Designing a Nanobody Against an Actinomycete PAS Domain Protein

The target was a PAS domain-containing protein from Actinomycetes, and the sequence used may represent a single domain. The binding site lay along an alanine-rich helical face and its neighboring loops and strands.

Target sequence: MGVKDSYAVVVADTDGLIRSWDSGAERLLGHQAGAVVGQRLDVIVPDEYKEAHWTAFHALMATPATSTDTALDRGAVRLPVHCQDGSVRPLAVRLILLRDPWGSPAGAVALFSAAEAPAGADALPEL

Starting nanobody sequence: QVQLVESGGGLVQAGGSLRLSCAASGSLSGFYVMGWYRQAPGKERELVAAIVTSGGGAYYADSVKGRFTISRDNAKNTVYLQMNSLKPEDTAVYYCAALRRGPYYLYWGQGTQVTVSS

Backbone model:
């Protein structure tokens, strides 16, 4: 019985700087934490998608403290992810808005998986 | 298919106001973020404002904060940019942009010219 490690977990702050990069992220995405912590999320976003990524990120980080909408966590989606080896892989991604104790945005968590959807689950939207 | 059509641009004196509209043919339920970009002659395109279509977040570039307001009307499949206290440096072609789930691809309108005279 081993520890389940099929997920990669990446945490970014409100400026989009990587603050946490777990062992799953090192295995799945290829970058070592020491190389990417403190860097912008750009390291995993393919060039042709960076404009779209930052548009969404900025809008979500502007969520007011009084909002009950968690638009980031609207279910998982399959996204092209740029890995350290230069490959672009479609991965299942779930994004969660982080809020501070007063409800204001504090960053985002992204969970990545290469796994297929569970039996009986709907297929993820893709680009 | 989806088309984004901008309207409301024109010529206005400094200090004036304009309201841009962006109407989507098809359903806005497929877009979770919409926004406005602008491009002045000889400059790179820049994000001006963006809104989460389900409500909540609205982002503004520092250069327009307090003067511009982005809003949406889901019943009309339309996003608006209210531009107040306009300055000559706001002169640009303004483009509506929309993002489906999966934040990596923007759909673009054709642009509408805004010219602010001093």

All structures and outcomes described here were predicted by computation, and none was checked by experiment. Numbering runs sequentially along each chain and follows no antibody scheme. Changes always refer to the nanobody, whose binding loops are CDR1, CDR2 and CDR3.

At the start, CDR1 and CDR2 lay against the target helix around Ala56 and Ala59, while CDR3 reached the target's Tyr49, Arg74 and Leu127. Framework Arg45 formed a salt bridge with the target's Glu51.

Round 1. The changes were G55A in CDR2 and P103E in CDR3. Gly55 had grazed the target's Asp69, and Pro103 had no stable partner. Predicted affinity was higher, and the variant became the best design so far. The pose shifted, bringing the nanobody's Ala55 and Val52 against the target's Thr63, while Glu103 found no lasting contact. The added methyl group probably supplied useful packing, although replacing proline may also have helped by freeing the backbone.

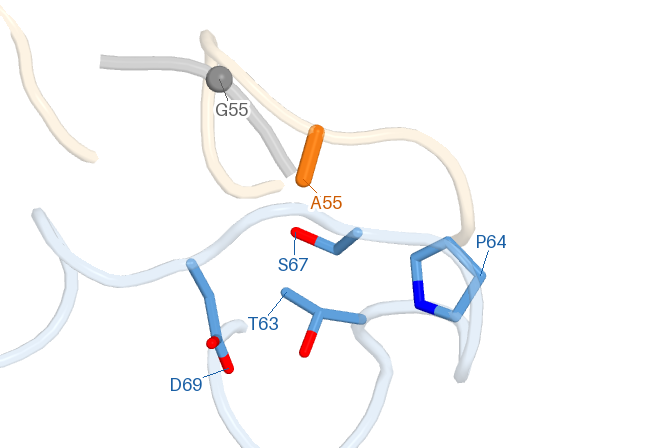
G55A near target Thr63, Pro64, Ser67 and Asp69, with the old side chain gray, the new one orange and target residues blue. Throughout, dashed lines are the polar contacts of just the one model drawn; only those that persist from model to model count as bonds in the text.

Round 2. V52Y and G56R both altered CDR2. Val52 had rested on the target's Ala59, Leu60 and Thr63, and Gly56 had skimmed the loop around Pro64. The pair was computed to be unfavorable and was dropped. Tyr52 reached the target's Arg74 but gave up Thr63, as did the nanobody's Ala55, and Arg56 only brushed Pro64. The aromatic ring may have been too bulky for a spot that valine fitted.

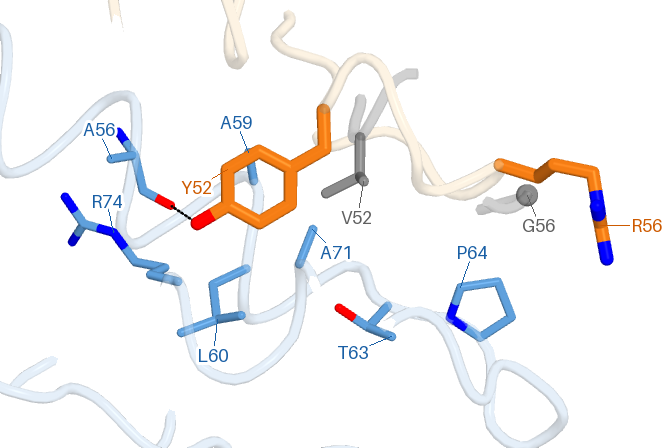
V52Y and G56R with target Ala59, Leu60, Thr63, Pro64 and Arg74.

Round 3. In CDR3, Y105K replaced a tyrosine at the edge of the target's Ala52, and L106N replaced a leucine lying on its Glu51, Ala52 and Thr55. The variant was inferior by the score and was not kept. Lys105 formed a salt bridge with the target's Glu48, and Asn106 hydrogen-bonded to Thr55 but left Glu51. Polar bonds must compete with water, and these probably did not repay the lost nonpolar packing.

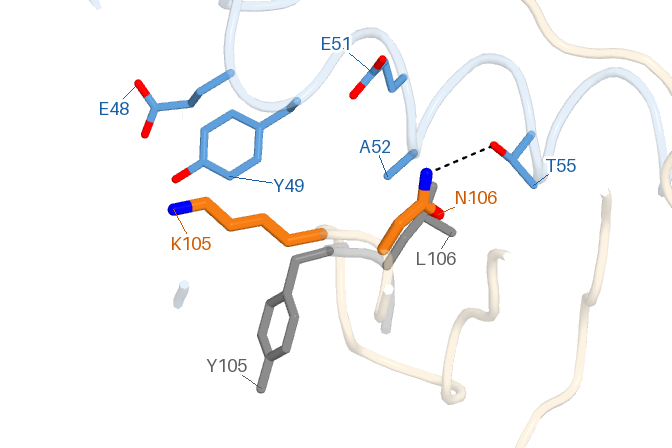
L106N and Y105K with target Glu48, Tyr49, Glu51, Ala52 and Thr55.

Round 4. R101D and L106S changed two CDR3 residues: an arginine in slight contact with the target's Ala71, and the same leucine on the helix. Predicted affinity was far lower, so both were discarded. Asp101 gained a salt bridge to the target's Arg74, but Ser106 retained only a faint contact with Ala52. Uncovering the helix seemed the likelier cost, although the two effects could not be separated.

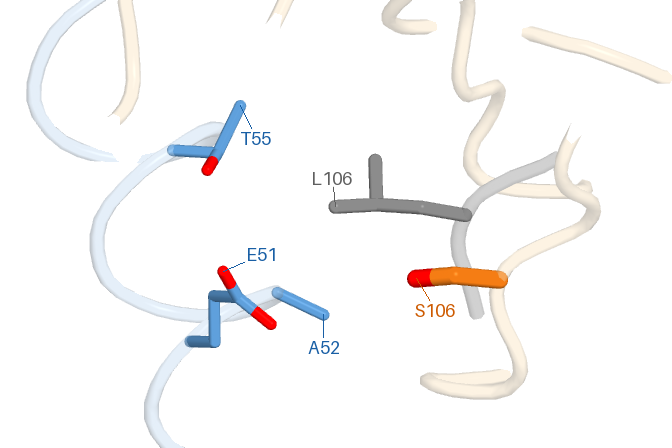
L106S with target Glu51, Ala52 and Thr55.

Round 5. Y32F removed the hydroxyl from a CDR1 ring that lay on the target's Leu72 and Arg74. G56D added an acid in CDR2, where glycine had skimmed its Ala62, Thr63 and Pro64. Together they were predicted to boost binding, and both were carried forward. Phe32 kept the old contacts and added the target's Ala56, Leu60 and Asp73, while Asp56 settled against Pro64. The nanobody's Ser54 and Gly102 gained hydrogen bonds to the backbone of the target's Ala71 and Arg74, respectively. Without its hydroxyl, the ring may have nestled more easily into this largely nonpolar patch.

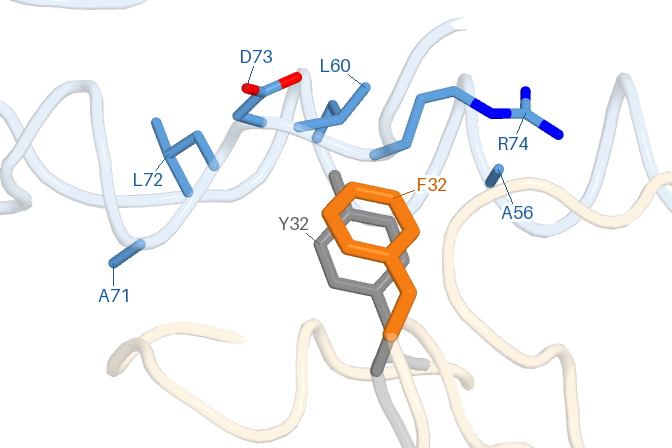
Y32F with target Ala56, Leu60, Leu72, Asp73 and Arg74.

Round 6. Y59W enlarged a CDR2 ring resting on the target's His58. R101L replaced a CDR3 arginine that now lay along the target's Arg74 and hydrogen-bonded to its Asp73 backbone. Predicted affinity was essentially unchanged, and the best design so far stood. Trp59 added a hydrogen bond to His58, whereas Leu101 had no steady partner. A gain may have offset a loss, or neither may have mattered much.

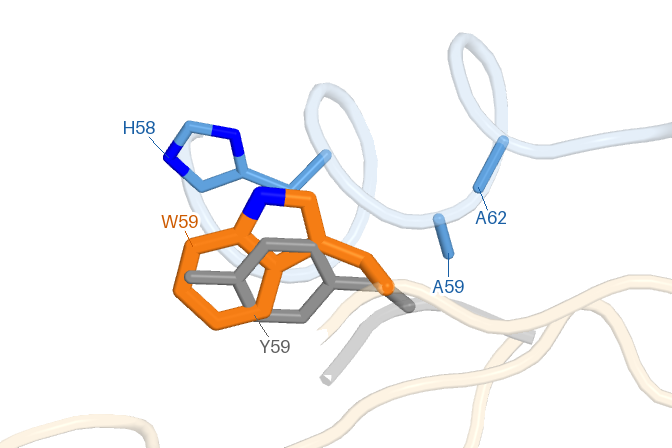
Y59W with target His58, Ala59 and Ala62.

Round 7. V33A shortened a CDR1 valine covering the target's Thr55, Ala56 and Ala59. In CDR2, I51F and D56F replaced an isoleucine grazing Ala59 and the aspartate on Pro64. The variant was about level by the score and was not adopted. All three new side chains touched the target only lightly. The nanobody's Leu106 regained contact with Thr55, and its Arg101 bonded to the Ala71 backbone, perhaps compensating for the thinner packing.

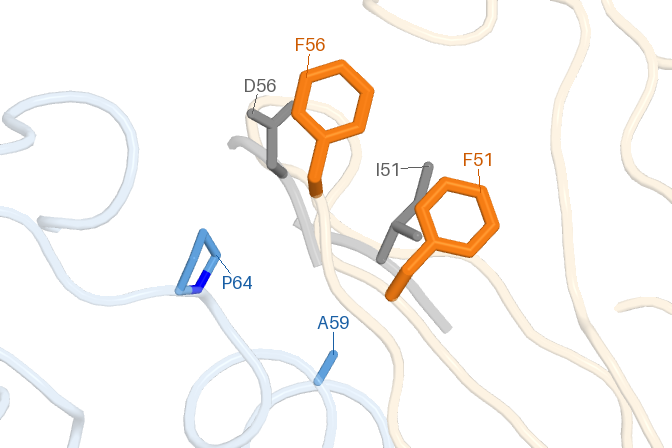
D56F and I51F with target Ala59 and Pro64.

Round 8. A55G removed the CDR2 methyl group that met the target's Thr63, and L106I reshaped the CDR3 side chain on its Glu51 and Ala52. These changes were predicted to diminish binding and were set aside. Ile106 kept both contacts, but Gly55 scarcely reached Thr63, and the nanobody's Val52 lost it too. This mirrored round 1 and suggested that alanine helped seat CDR2, though the branching of isoleucine may also have cost something.

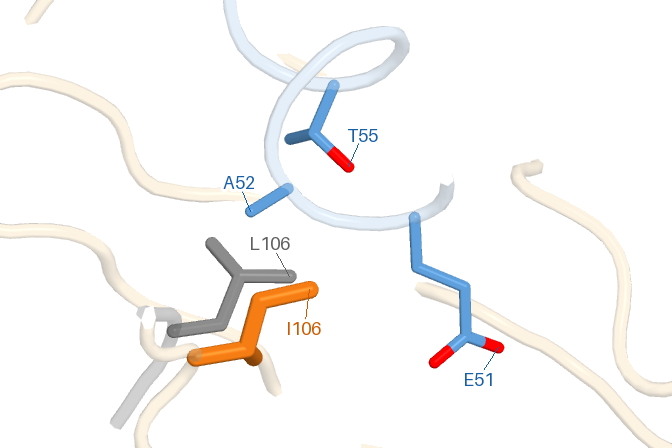
L106I with target Glu51, Ala52 and Thr55.

Round 9. A58I enlarged a CDR2 residue on the fringe of the target's Ala62. G102S changed the CDR3 glycine whose backbone bonded to that of the target's Arg74. Predicted affinity fell, and neither change was retained. Ile58 added no packing, Ser102 lost the bond, and the nanobody's Val52 slipped off Leu60 and Thr63. Although its Arg101 gained a backbone bond to Arg74, the new side chains apparently offered nothing to offset the looser CDR2 fit.

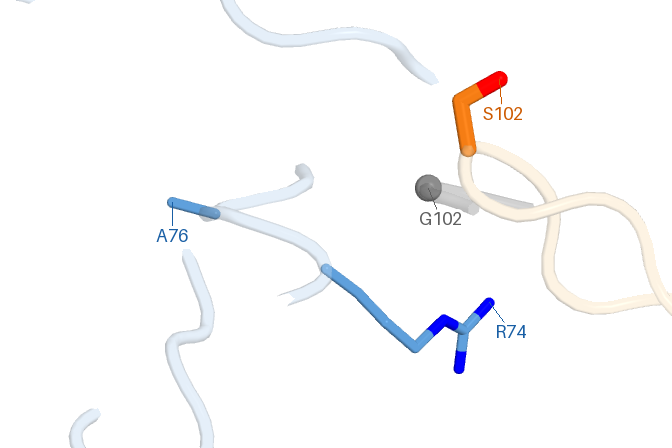
G102S with target Arg74 and Ala76.

Round 10. A55N and Y59R put polar side chains in CDR2, where alanine had met the target's Thr63 and tyrosine its His58. The result was far inferior by the score and was discarded. Asn55 hydrogen-bonded to the target's Thr63 and Asp69, and Arg59 stayed on His58, but the nanobody's Phe32 lost Asp73 and Arg74. The new bonds may have pulled the binder out of its better seating, and arginine may have been a poor substitute for a ring.

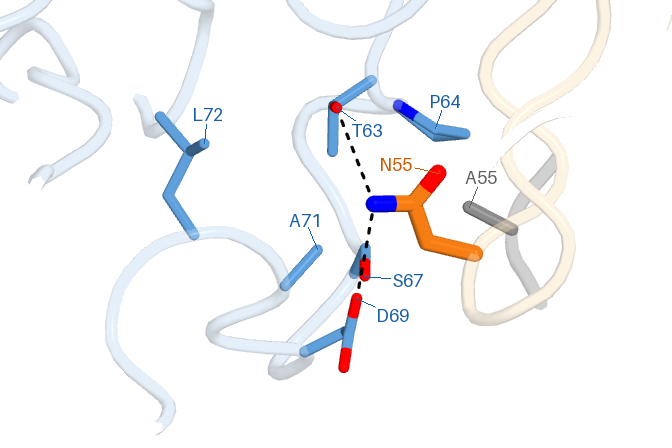
A55N with target Thr63, Pro64, Ser67 and Asp69.

Round 11. G57I added bulk in CDR2, where glycine had brushed the target's Ala62 and Pro64. L106F placed a ring at the CDR3 position over its Glu51 and Ala52. The combination was computed to be unfavorable and was dropped. Ile57 lay against the target's Ala62, Thr63, Pro64 and Leu72, and Phe106 reached Thr55. However, the nanobody's Val33 lost Ala59 and its Val52 lost Leu60, so the added bulk may have propped the two surfaces apart.

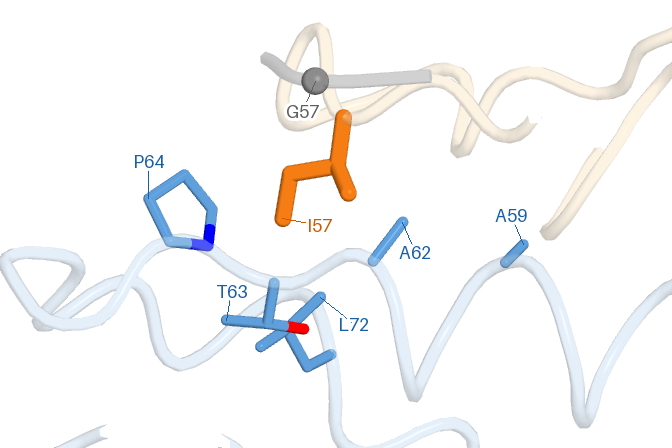
G57I with target Ala62, Thr63, Pro64 and Leu72, with the old binder laid onto the new pose.

Round 12. V52M and D56M introduced methionines into CDR2. Valine had contacted the target's Ala59, Leu60, Thr63 and Leu72, and aspartate its Pro64. Predicted affinity was lower, leaving the best design so far in place. Met56 still met Pro64, but Met52 kept only Ala59 and Leu60, and the nanobody's Ser54 and Arg101 lost hydrogen bonds to the target backbone. A long, flexible chain probably fitted this patch less well than compact valine.

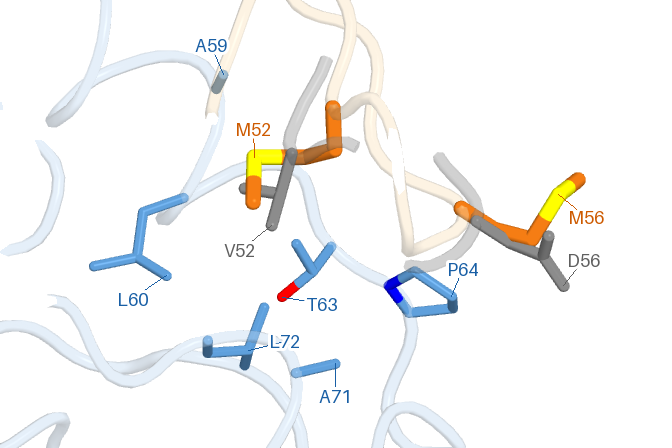
V52M and D56M with target Ala59, Leu60, Thr63, Pro64 and Leu72.

Round 13. F32V in CDR1 and V52N in CDR2 replaced two residues that shared the target's Leu60 and Leu72. The variant was predicted to bind more weakly and was not kept. Val32 made no stable contact, and Asn52 only grazed the target's Ala59. A shorter side chain and a polar one presumably left the two leucines poorly covered.

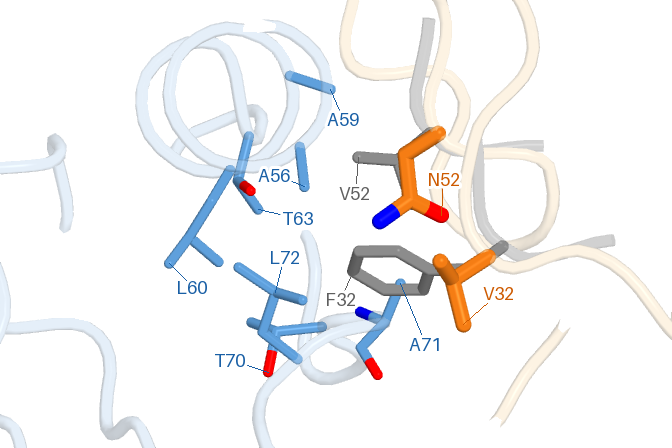
F32V and V52N with target Ala56, Ala59, Leu60, Thr63 and Leu72.

Round 14. V33G removed the CDR1 side chain on the target's Thr55, Ala56 and Ala59, while L106R put a charge at the CDR3 position over its Glu51 and Ala52. The pair was computed to be strongly unfavorable and was discarded. No reliable pose emerged, so new contacts could not be assigned. Losing nonpolar cover at two points on the same helix was a plausible cause.

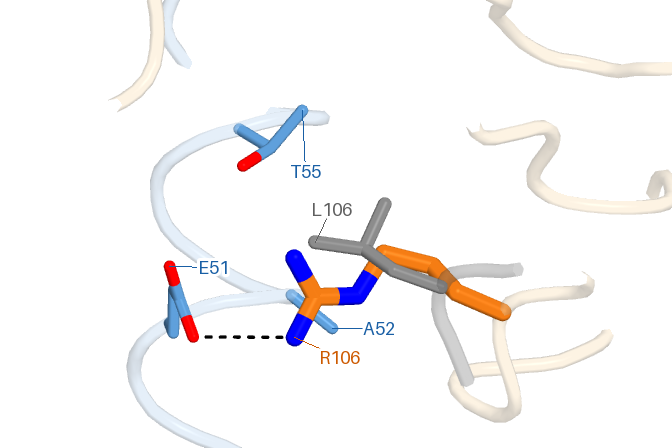
L106R with target Glu51, Ala52 and Thr55.

Round 15. R100G, G102L and Y104P remodeled CDR3. Arg100 had no steady partner, Gly102 bonded to the backbone of the target's Arg74, and Tyr104 lay on its Tyr49, Arg74, Val77, Leu79 and Leu127. The variant was superior by the score and became the best design so far. The backbones of Gly100 and Arg101 now hydrogen-bonded to Arg74, Leu102 reached the target's Pro125, and Pro104 sat against Tyr49, Pro80 and Leu127. Flexible glycine and rigid proline may together have favored a better-fitting loop shape, but no change could be credited alone.

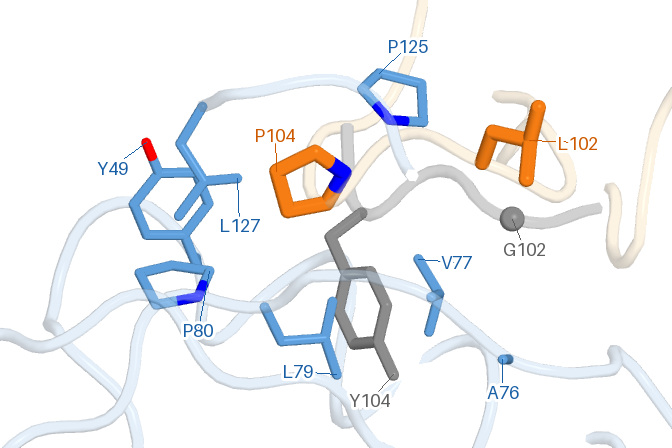
Y104P and G102L with target Tyr49, Val77, Leu79, Pro80, Pro125 and Leu127.

Round 16. In CDR2, I51D replaced an isoleucine that grazed the target's Ala59, and V52A trimmed the valine on its Ala59, Leu60 and Thr63. They were predicted to diminish binding and were dropped. Both new residues merely brushed Ala59. Alanine was probably too short to bridge the patch, and Asp51 may have disturbed the nanobody's own packing.

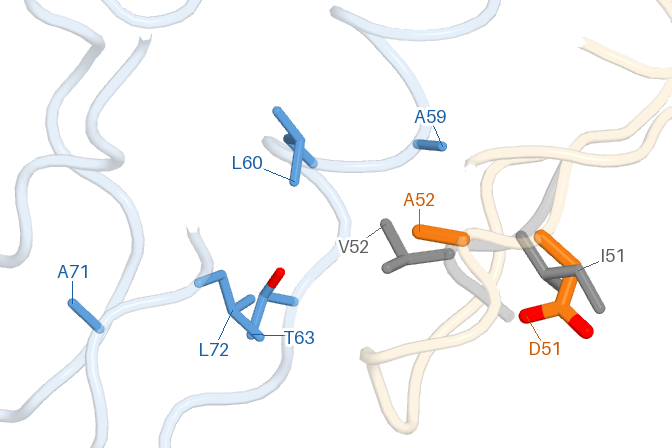
V52A and I51D with target Ala59, Leu60 and Thr63.

Round 17. V33D changed the CDR1 valine on the target's Ala56, and S54R changed the CDR2 serine bonded to its Ala71 backbone. Predicted affinity dropped sharply, and neither was retained. Asp33 formed a salt bridge with the target's Arg74, and Arg54 formed one with Asp69, but the nanobody's Phe32 lost Ala56 and Leu60. Placing a charge against the nonpolar helix face likely cost more than the ion pairs returned.

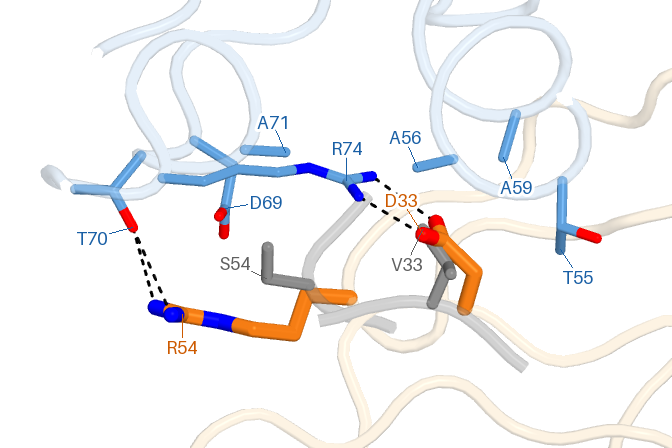
V33D and S54R with target Ala56, Ala59, Asp69, Ala71 and Arg74.

Round 18. G57T changed the CDR2 glycine beside the target's Ala62 and Pro64. L102A and L106G cut back the CDR3 leucines on its Pro125 and on its Glu51 and Ala52, respectively. The variant was far inferior by the score and was not adopted. Its pose was too uncertain to reveal contacts, but removing both leucines may have left CDR3 with too little grip.

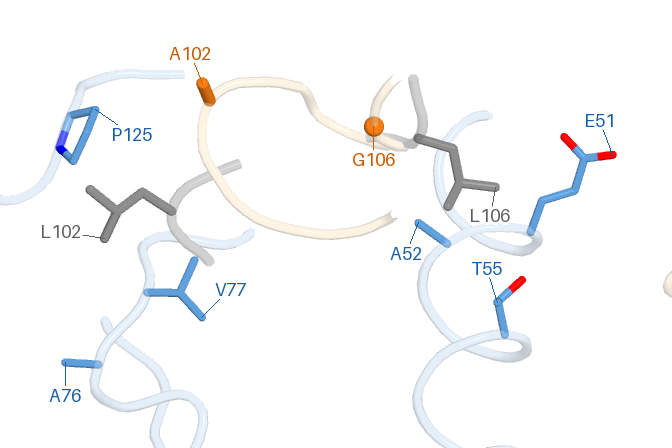
L102A and L106G with target Glu51, Ala52, Thr55 and Pro125, with the variant laid onto the earlier design's pose.

The best design overall came from round 15 and carried Y32F, G55A, G56D, R100G, G102L, P103E and Y104P. It was far superior to the starting nanobody by the score, and its interface was modeled with confidence.

Final nanobody sequence: QVQLVESGGGLVQAGGSLRLSCAASGSLSGFFVMGWYRQAPGKERELVAAIVTSADGAYYADSVKGRFTISRDNAKNTVYLQMNSLKPEDTAVYYCAALGRLEPYLYWGQGTQVTVSS

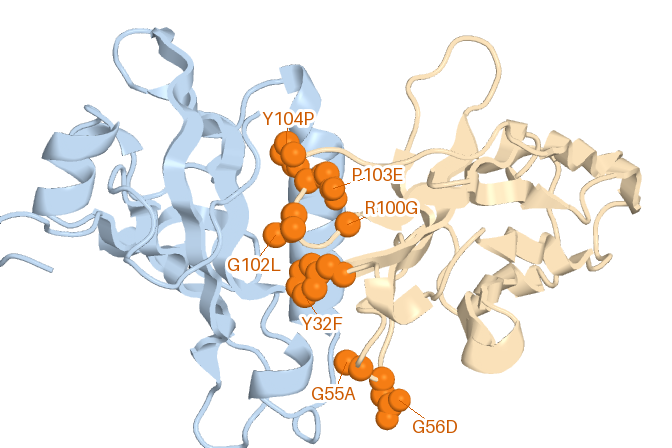
The final complex, with the target pale blue, the binder pale orange and the side chains that differ from the start shown as orange spheres.

Because changes were always made in groups, preferences at single positions remained inferences. The predictions favored well-fitted nonpolar side chains along the target helix: nanobody Phe32 over Ala56 and Leu60, Val52 over Ala59, Leu60 and Thr63, and Leu106 over Glu51 and Ala52. Every variant that replaced Val52 or Leu106 had lower predicted affinity. Small nonpolar residues suited nanobody positions 33 and 55, and an aromatic ring at position 59 suited the target's His58. Framework Tyr37, Arg45 and Trp108, never varied, surrounded the target's Glu51.

Beyond the helix, the predictions favored nanobody Ser54 bonding to the target's Ala71 backbone, and a CDR3 with Gly100, Leu102 and Pro104. That loop offered its backbone to the target's Arg74 and nonpolar side chains to its Tyr49, Pro80, Pro125 and Leu127. The predictions argued against crowding nanobody positions 52 and 57, stripping positions 32, 33 or 106 of their side-chain packing, and trading nonpolar contact for new salt bridges or hydrogen bonds.